# Mutating a nanobody against a RelE/StbE toxin

An arginine projects from a strand of the target, a bacterial type II toxin-antitoxin mRNA interferase of the RelE/StbE family, and meets every binding loop (CDR) of the starting nanobody. All structures here are modelled, and each verdict on binding is a prediction drawn from them, not a measurement.

Target: MIYSVKFTHQAEEDIVRLDKPIAQHVSNKIDWLSQSIEYITPFPFGDKYKGKYKLRVGDWRVIYSFEHTTQIITVYAVRHRSEVYKI

Starting binder: QVQLQESGGGVVGPGGSLRLACAFSGRTFSDYDFAWFRQTPGEERDFVAAITDTGRYTSYGDFVEGRFTITRDNAKNTVNLQMNFLKPEDTADYYCAADVEPAGGPGNAYWGQGTQVTVSS

Predicted structure:
Amino acid sequence: MIYSVKFTHQAEEDIVRLDKPIAQHVSNKIDWLSQSIEYITPFPFGDKYKGKYKLRVGDWRVIYSFEHTTQIITVYAVRHRSEVYKI
Amino acid sequence: QVQLQESGGGVVGPGGSLRLACAFSGRTFSDYDFAWFRQTPGEERDFVAAITDTGRYTSYGDFVEGRFTITRDNAKNTVNLQMNFLKPEDTADYYCAADVEPAGGPGNAYWGQGTQVTVSS
């Protein structure tokens, strides 16, 4: 099953600010996620984004949630790993 | 074939310490982020700690309150969780998880079988 993808306002701003090659790579992996979410075990995220999951895309992390009953993935943010984990 | 094997669980009194280990094999250890989660019966898994593939960044669940430390040892292909000042509330099954970006194809988060930690009177 292919899930629909929704983006929060913050996620849209995050993606717009990426260099084009990075934005394309991120978009490709989100598309992959929408087709694959039922077949994978999502990696849970830490307390800052409790109840959310992360998808590794190079040095970037896509923060998302999903709902099986509605088949929607919601993308909340796209952040560099240095902003996601504390030094 | 990625394999994760947790060890180091056991029974300890309140205020005690345990050191958990997660042995990783089957793929290149240095490509993976690692995390520890815990679970009590009937509940969802709670995030405990995470460490990036380079070891440069870590994060911890709020309940950890500075009591636990995640480390990785590239020479032994292990991830450790040093657990100090243990409380009865820390009683749970502890799971190691590994994550990587899929290279040209889909990947999964990988989970171990868990190691039980019991903190009792």

Numbering is sequential along each chain, following no antibody scheme. Mutated residues belong to the binder and their contact partners to the target. Each step is compared with the working design, the best so far, which changes only when mutations are explicitly kept.

## D31→G + E101→R

Problem: In CDR1, D31's backbone hydrogen-bonds to that arginine, R56. In CDR3, E101 salt-bridges K29 and contacts H25, R56, V57 and G58. Do these mutations strengthen, weaken or preserve binding?

Solution: They weaken it, by this prediction, and no reliable pose emerges. Arginine may repel K29, though the glycine could contribute.

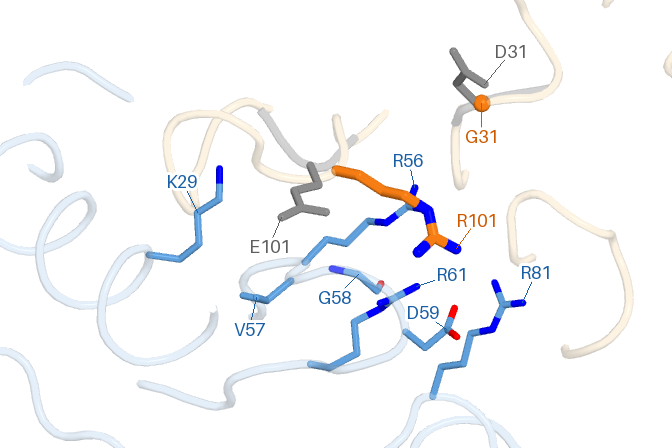
D31→G + E101→R overlaid on the earlier pose near K29, R56 and V57, with old side chains gray, new ones orange and target residues blue. These views use one predicted model apiece and draw its polar contacts as dashes; some don't hold up in repeat predictions, and the text doesn't count them.

## D99→R

Problem: D99 in CDR3 rests against F43, salt-bridges K54 and hydrogen-bonds through its backbone to R56. Does arginine impair binding?

Solution: Yes, predicted binding is impaired, and the binder's placement becomes uncertain. A positive charge probably sits poorly beside K54 and R56.

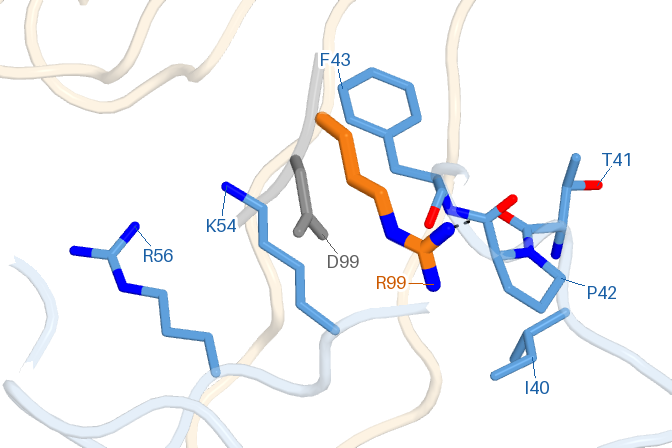
D99→R with target F43, K54 and R56.

## D33→E + D99→I

Problem: D33 in CDR1 pairs with K54, R56 and R61, and D99 shares K54. Would these mutations compromise the binder's hold?

Solution: Yes, the modelled hold loosens, leaving no dependable pose. Lengthening one acid and removing another may both disturb charge pairing.

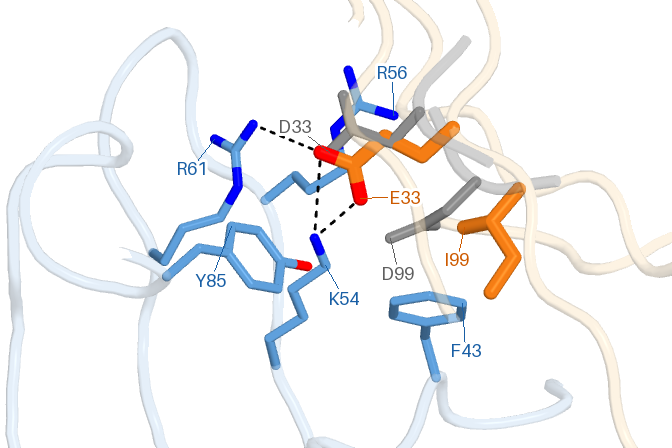
D33→E + D99→I with target F43, K54, R56 and R61.

## Y57→W

Problem: Y57 in CDR2 lies against R81, S82, Y85 and I87. What is the best estimate of binding with tryptophan?

Solution: Weaker, by this prediction. The complex cannot be modelled confidently; perhaps the larger ring fits this patch poorly.

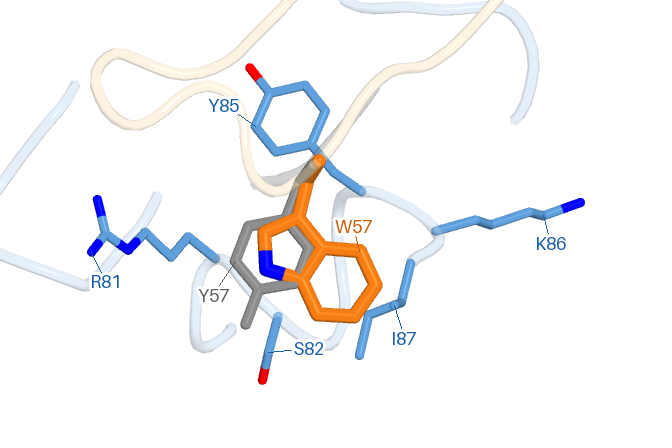
Y57→W overlaid on the earlier pose near target R81, S82, Y85 and I87.

## A35→P

Problem: A35 in CDR1 touches F43. Does proline impair binding?

Solution: No; predicted binding stays about level. The binder adopts a different pose, with proline against Y85, so the tie need not mean that the original interface tolerates proline. A35 stays.

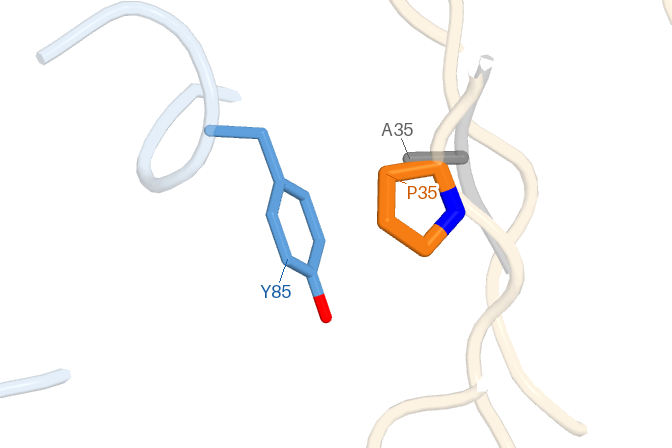
A35→P near target Y85, with the old binder overlaid on the new pose.

## D31→Y + D99→T

Problem: Both aspartates hydrogen-bond to R56 through their backbones, and D99 also meets F43 and K54. Would replacing them compromise the hold?

Solution: Yes, that is the prediction, and no trustworthy pose remains. Losing the charge facing K54 is a plausible cause, though tyrosine's share is unknown.

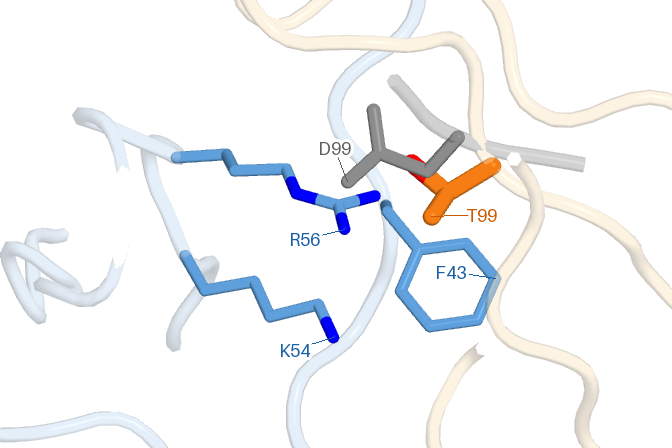
D99→T with target F43, K54 and R56.

## T52→D + T58→E

Problem: In CDR2, T52 leans on Y85, while T58 grazes Y85 and K86. Do acids here strengthen, weaken or preserve binding?

Solution: They strengthen it, as modelled, and both are kept. D52 retains Y85 and salt-bridges R81, E58 brushes Y85, and binder D33 gains a hydrogen bond to Y85. The pair probably complements this basic surface better.

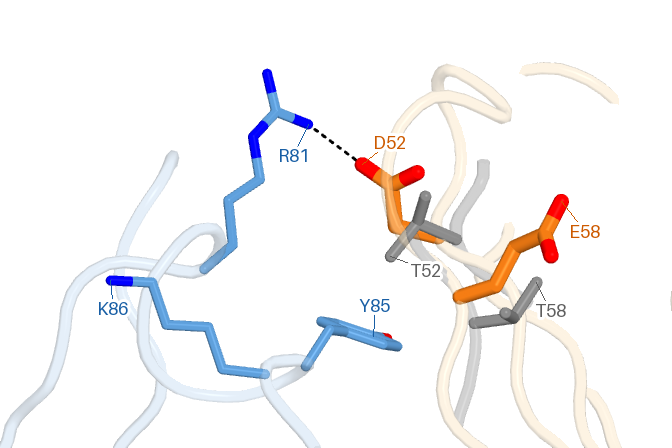
T52→D + T58→E with target R81, Y85 and K86.

## D99→N

Problem: D99 now sits against F43 and R56, still paired with K54. Does its amide counterpart impair binding?

Solution: Yes, predicted binding is severely impaired, with no convincing pose. Asparagine is similar in size but neutral, suggesting that the charge matters.

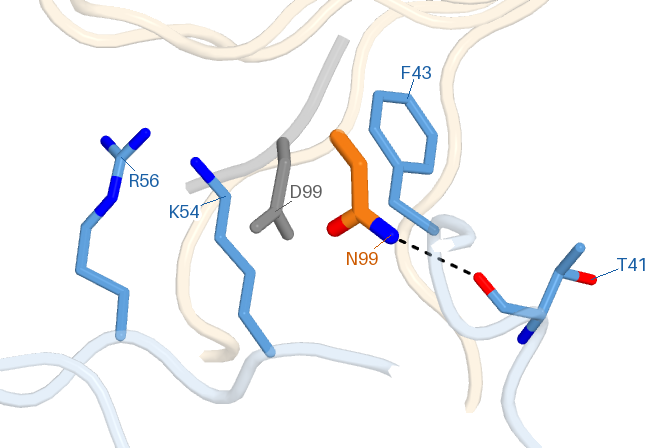
D99→N with target F43, K54 and R56.

## P102→Y

Problem: P102 in CDR3 nestles against W32 and L55, its backbone hydrogen-bonded to K29. Would tyrosine compromise the hold?

Solution: Yes, a weaker hold is expected, and the pose is unresolved. Proline's compact ring may fit here while also shaping the loop.

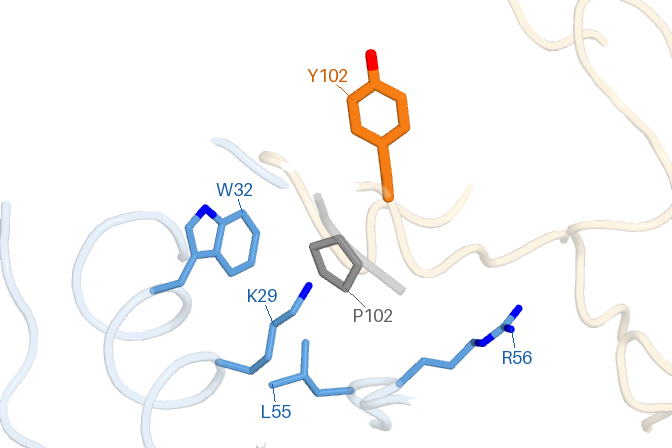
P102→Y with target K29, W32 and L55.

## D99→E + G105→D

Problem: D99 contacts F43, K54 and R56, while G105, further along CDR3, skims W32. Does binding strengthen, weaken or hold steady?

Solution: It strengthens, by this prediction, and both mutations are kept. E99 preserves the F43 contact and K54 salt bridge and hydrogen-bonds to R56's backbone; D105 still only skims W32. Glutamate's reach may help, but neither mutation is tested alone.

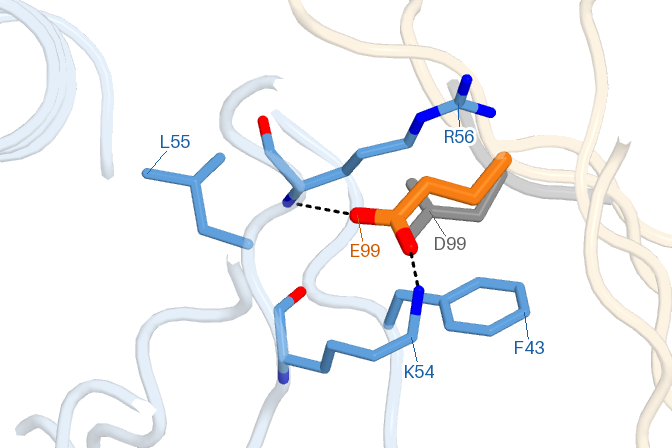
D99→E with target F43, K54 and R56.

## P102→Q + A103→V

Problem: P102 meets K29, W32 and L55, and neighbouring A103 lightly touches K29. Do these mutations impair binding?

Solution: Yes, computed binding is impaired. Neither new residue keeps a consistent target contact, so lost proline packing may contribute.

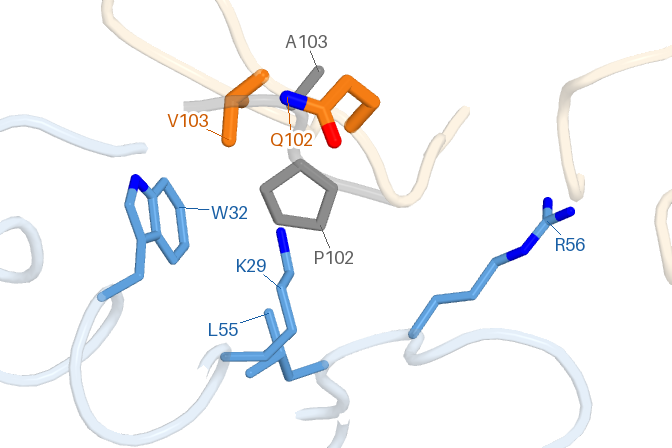
P102→Q + A103→V with target K29, W32 and L55.

## A98→S + D105→A

Problem: In CDR3, A98 only grazes F43, as D105 does W32. Would these mutations compromise the hold?

Solution: Yes, the predicted hold is far weaker. S98 still grazes F43, and A105 has no lasting contact. Binder D33 stops packing against R56, while binder A109 gains a backbone hydrogen bond with T41. These small shifts do not readily explain so large a loss.

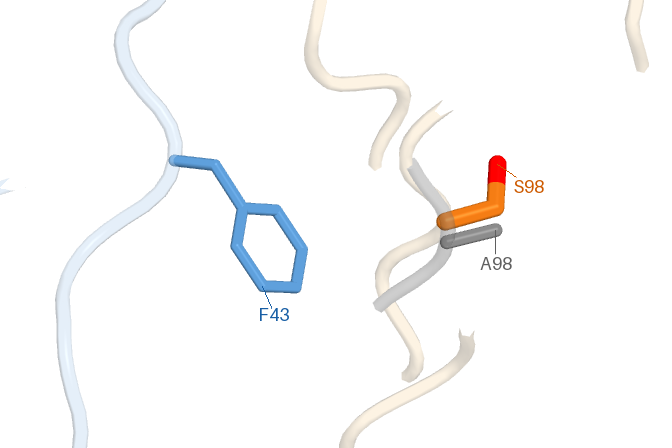
A98→S with target F43.

## P106→A + G107→D

Problem: In CDR3, P106 brushes Y39 and I40, and G107 has no regular partner. Do these mutations strengthen, weaken or preserve binding?

Solution: They strengthen it, by this computation, and both are kept. A106 just reaches W32 and D107 just reaches I40, contacts too slight to explain the gain. Loop shape or added negative charge might contribute.

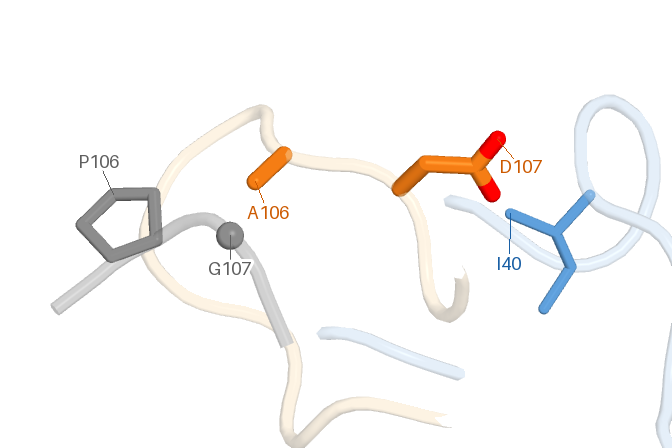
P106→A + G107→D near target I40, with the old binder overlaid on the new pose.

## D52→F + V100→Q

Problem: D52 rests on Y85, and V100 in CDR3 glances off R56. Do these mutations impair binding?

Solution: Yes, predicted binding falls sharply, and the binder cannot be reliably placed. Phenylalanine may crowd a polar site, although glutamine could also disturb CDR3.

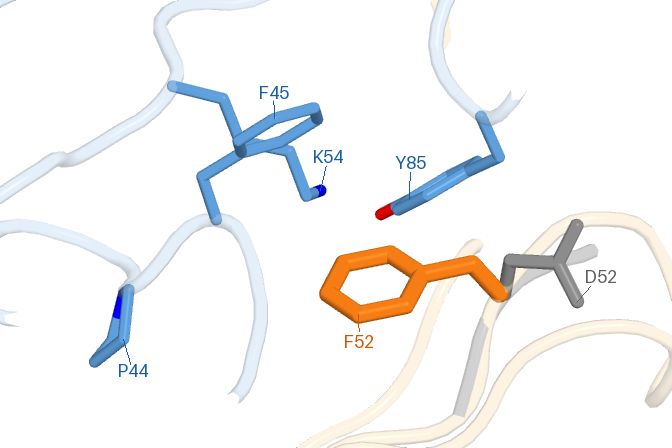
D52→F overlaid on the earlier pose near target F45, K54 and Y85.

## E99→V

Problem: E99 lies against F43 and pairs with K54. Would valine compromise the hold?

Solution: Yes, the modelled hold weakens greatly, without a credible pose. Valine cannot form the salt bridge, again pointing to a need for an acid.

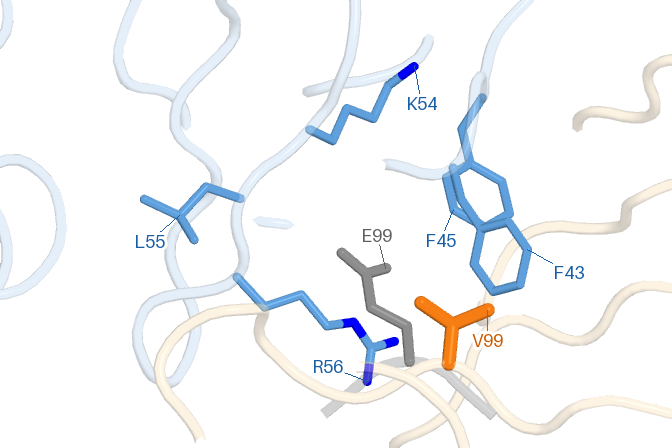
E99→V with target F43, K54 and R56.

## S59→D

Problem: S59 in CDR2 makes no consistent contact in the working design. What is the best estimate of binding with aspartate?

Solution: Stronger, by this prediction, so D59 is kept. It settles against Y85 and K86. Attraction to the lysine may help, although they form no salt bridge.

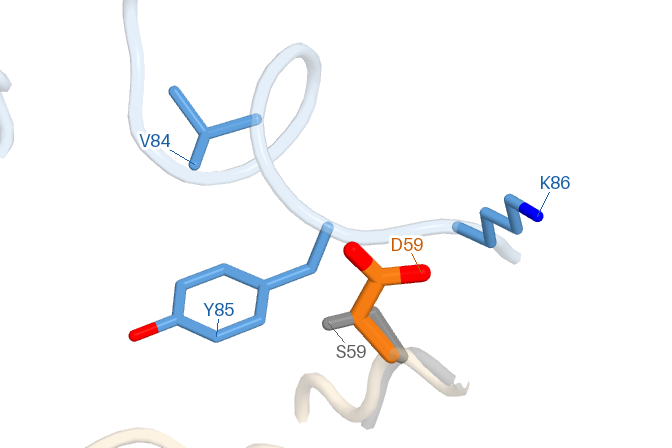
S59→D near target Y85 and K86, with the old binder overlaid on the new pose.

## D33→E

Problem: D33 salt-bridges K54, R56 and R61. Does lengthening this acid impair binding?

Solution: Yes, predicted binding is impaired. Yet E33 keeps those bridges and adds packing and a hydrogen bond with Y85. The contacts do not explain the loss; the longer chain may be strained.

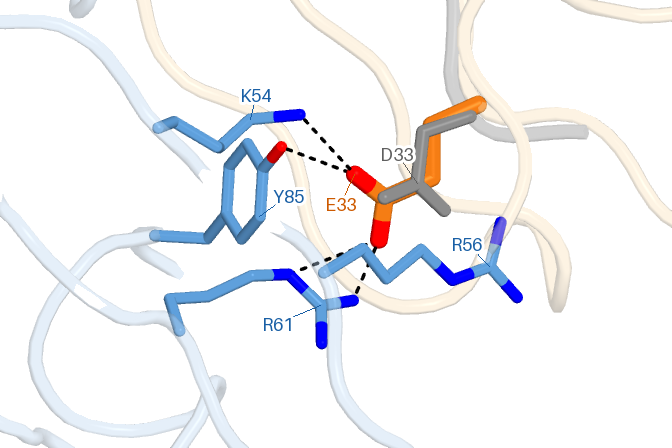
D33→E with target K54, R56, R61 and Y85.

## Y32→G + E99→A

Problem: Y32 in CDR1 skims R56, while E99 engages F43, K54 and R56's backbone. Would trimming both compromise the hold?

Solution: Yes, a much weaker hold is predicted. G32 still skims R56, and A99 contacts F43 and R56 without bridging K54. Binder G104 loses its hydrogen bond to W32, while binder D33 and N108 gain bonds to Y85 and T41, respectively. The missing acid probably hurts, and glycine may loosen CDR1.

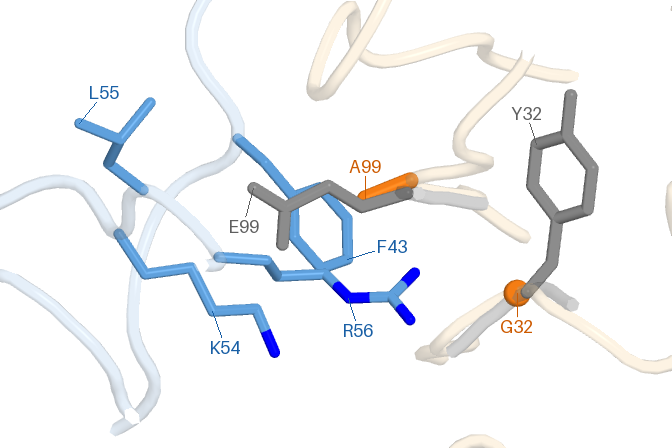
Y32→G + E99→A with target F43, K54 and R56.

## D31→N

Problem: D31 hydrogen-bonds to R56 through its backbone. Does asparagine strengthen, weaken or preserve binding?

Solution: It roughly preserves it, by this prediction. The bond persists, presumably because it needs no side-chain charge. D31 stays.

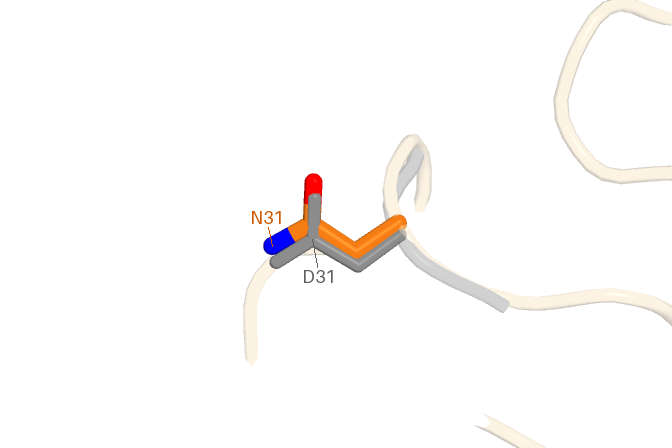
D31→N, with no target residue close enough to draw.

## The resulting design

The best design carries T52→D + T58→E + S59→D + D99→E + G105→D + P106→A + G107→D. It is predicted to bind far better than the start, with a confidently modelled interface.

Final binder: QVQLQESGGGVVGPGGSLRLACAFSGRTFSDYDFAWFRQTPGEERDFVAAIDDTGRYEDYGDFVEGRFTITRDNAKNTVNLQMNFLKPEDTADYYCAAEVEPAGDADNAYWGQGTQVTVSS

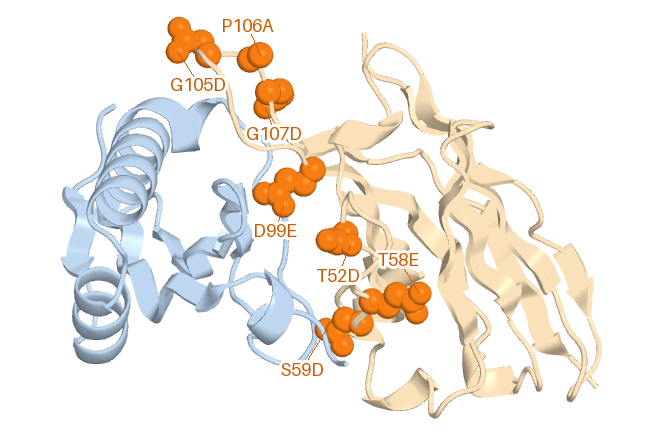
The final complex, with the target pale blue, the binder pale orange and mutated side chains as orange spheres.

## What does this target want?

The predictions favor acids facing the target's basic residues. Binder position 99 needs an acid for K54, and position 33 prefers the shorter aspartate amid K54, R56 and R61. Binder D52 and D53 pair with R81, E101 pairs with K29, and aspartate outperforms serine at 59, beside K86.

Close packing surrounds these charges: binder P102 against W32 and L55, Y57 against R81 and Y85, alanines around F43, and framework aromatics F37 and W111 over P44.

The predictions disfavor neutral or positive residues at 99 and larger ones at 33, 57 or 102. They favor well-placed charge over charge everywhere, since neutralizing binder D31, which bonds through its backbone, changes little.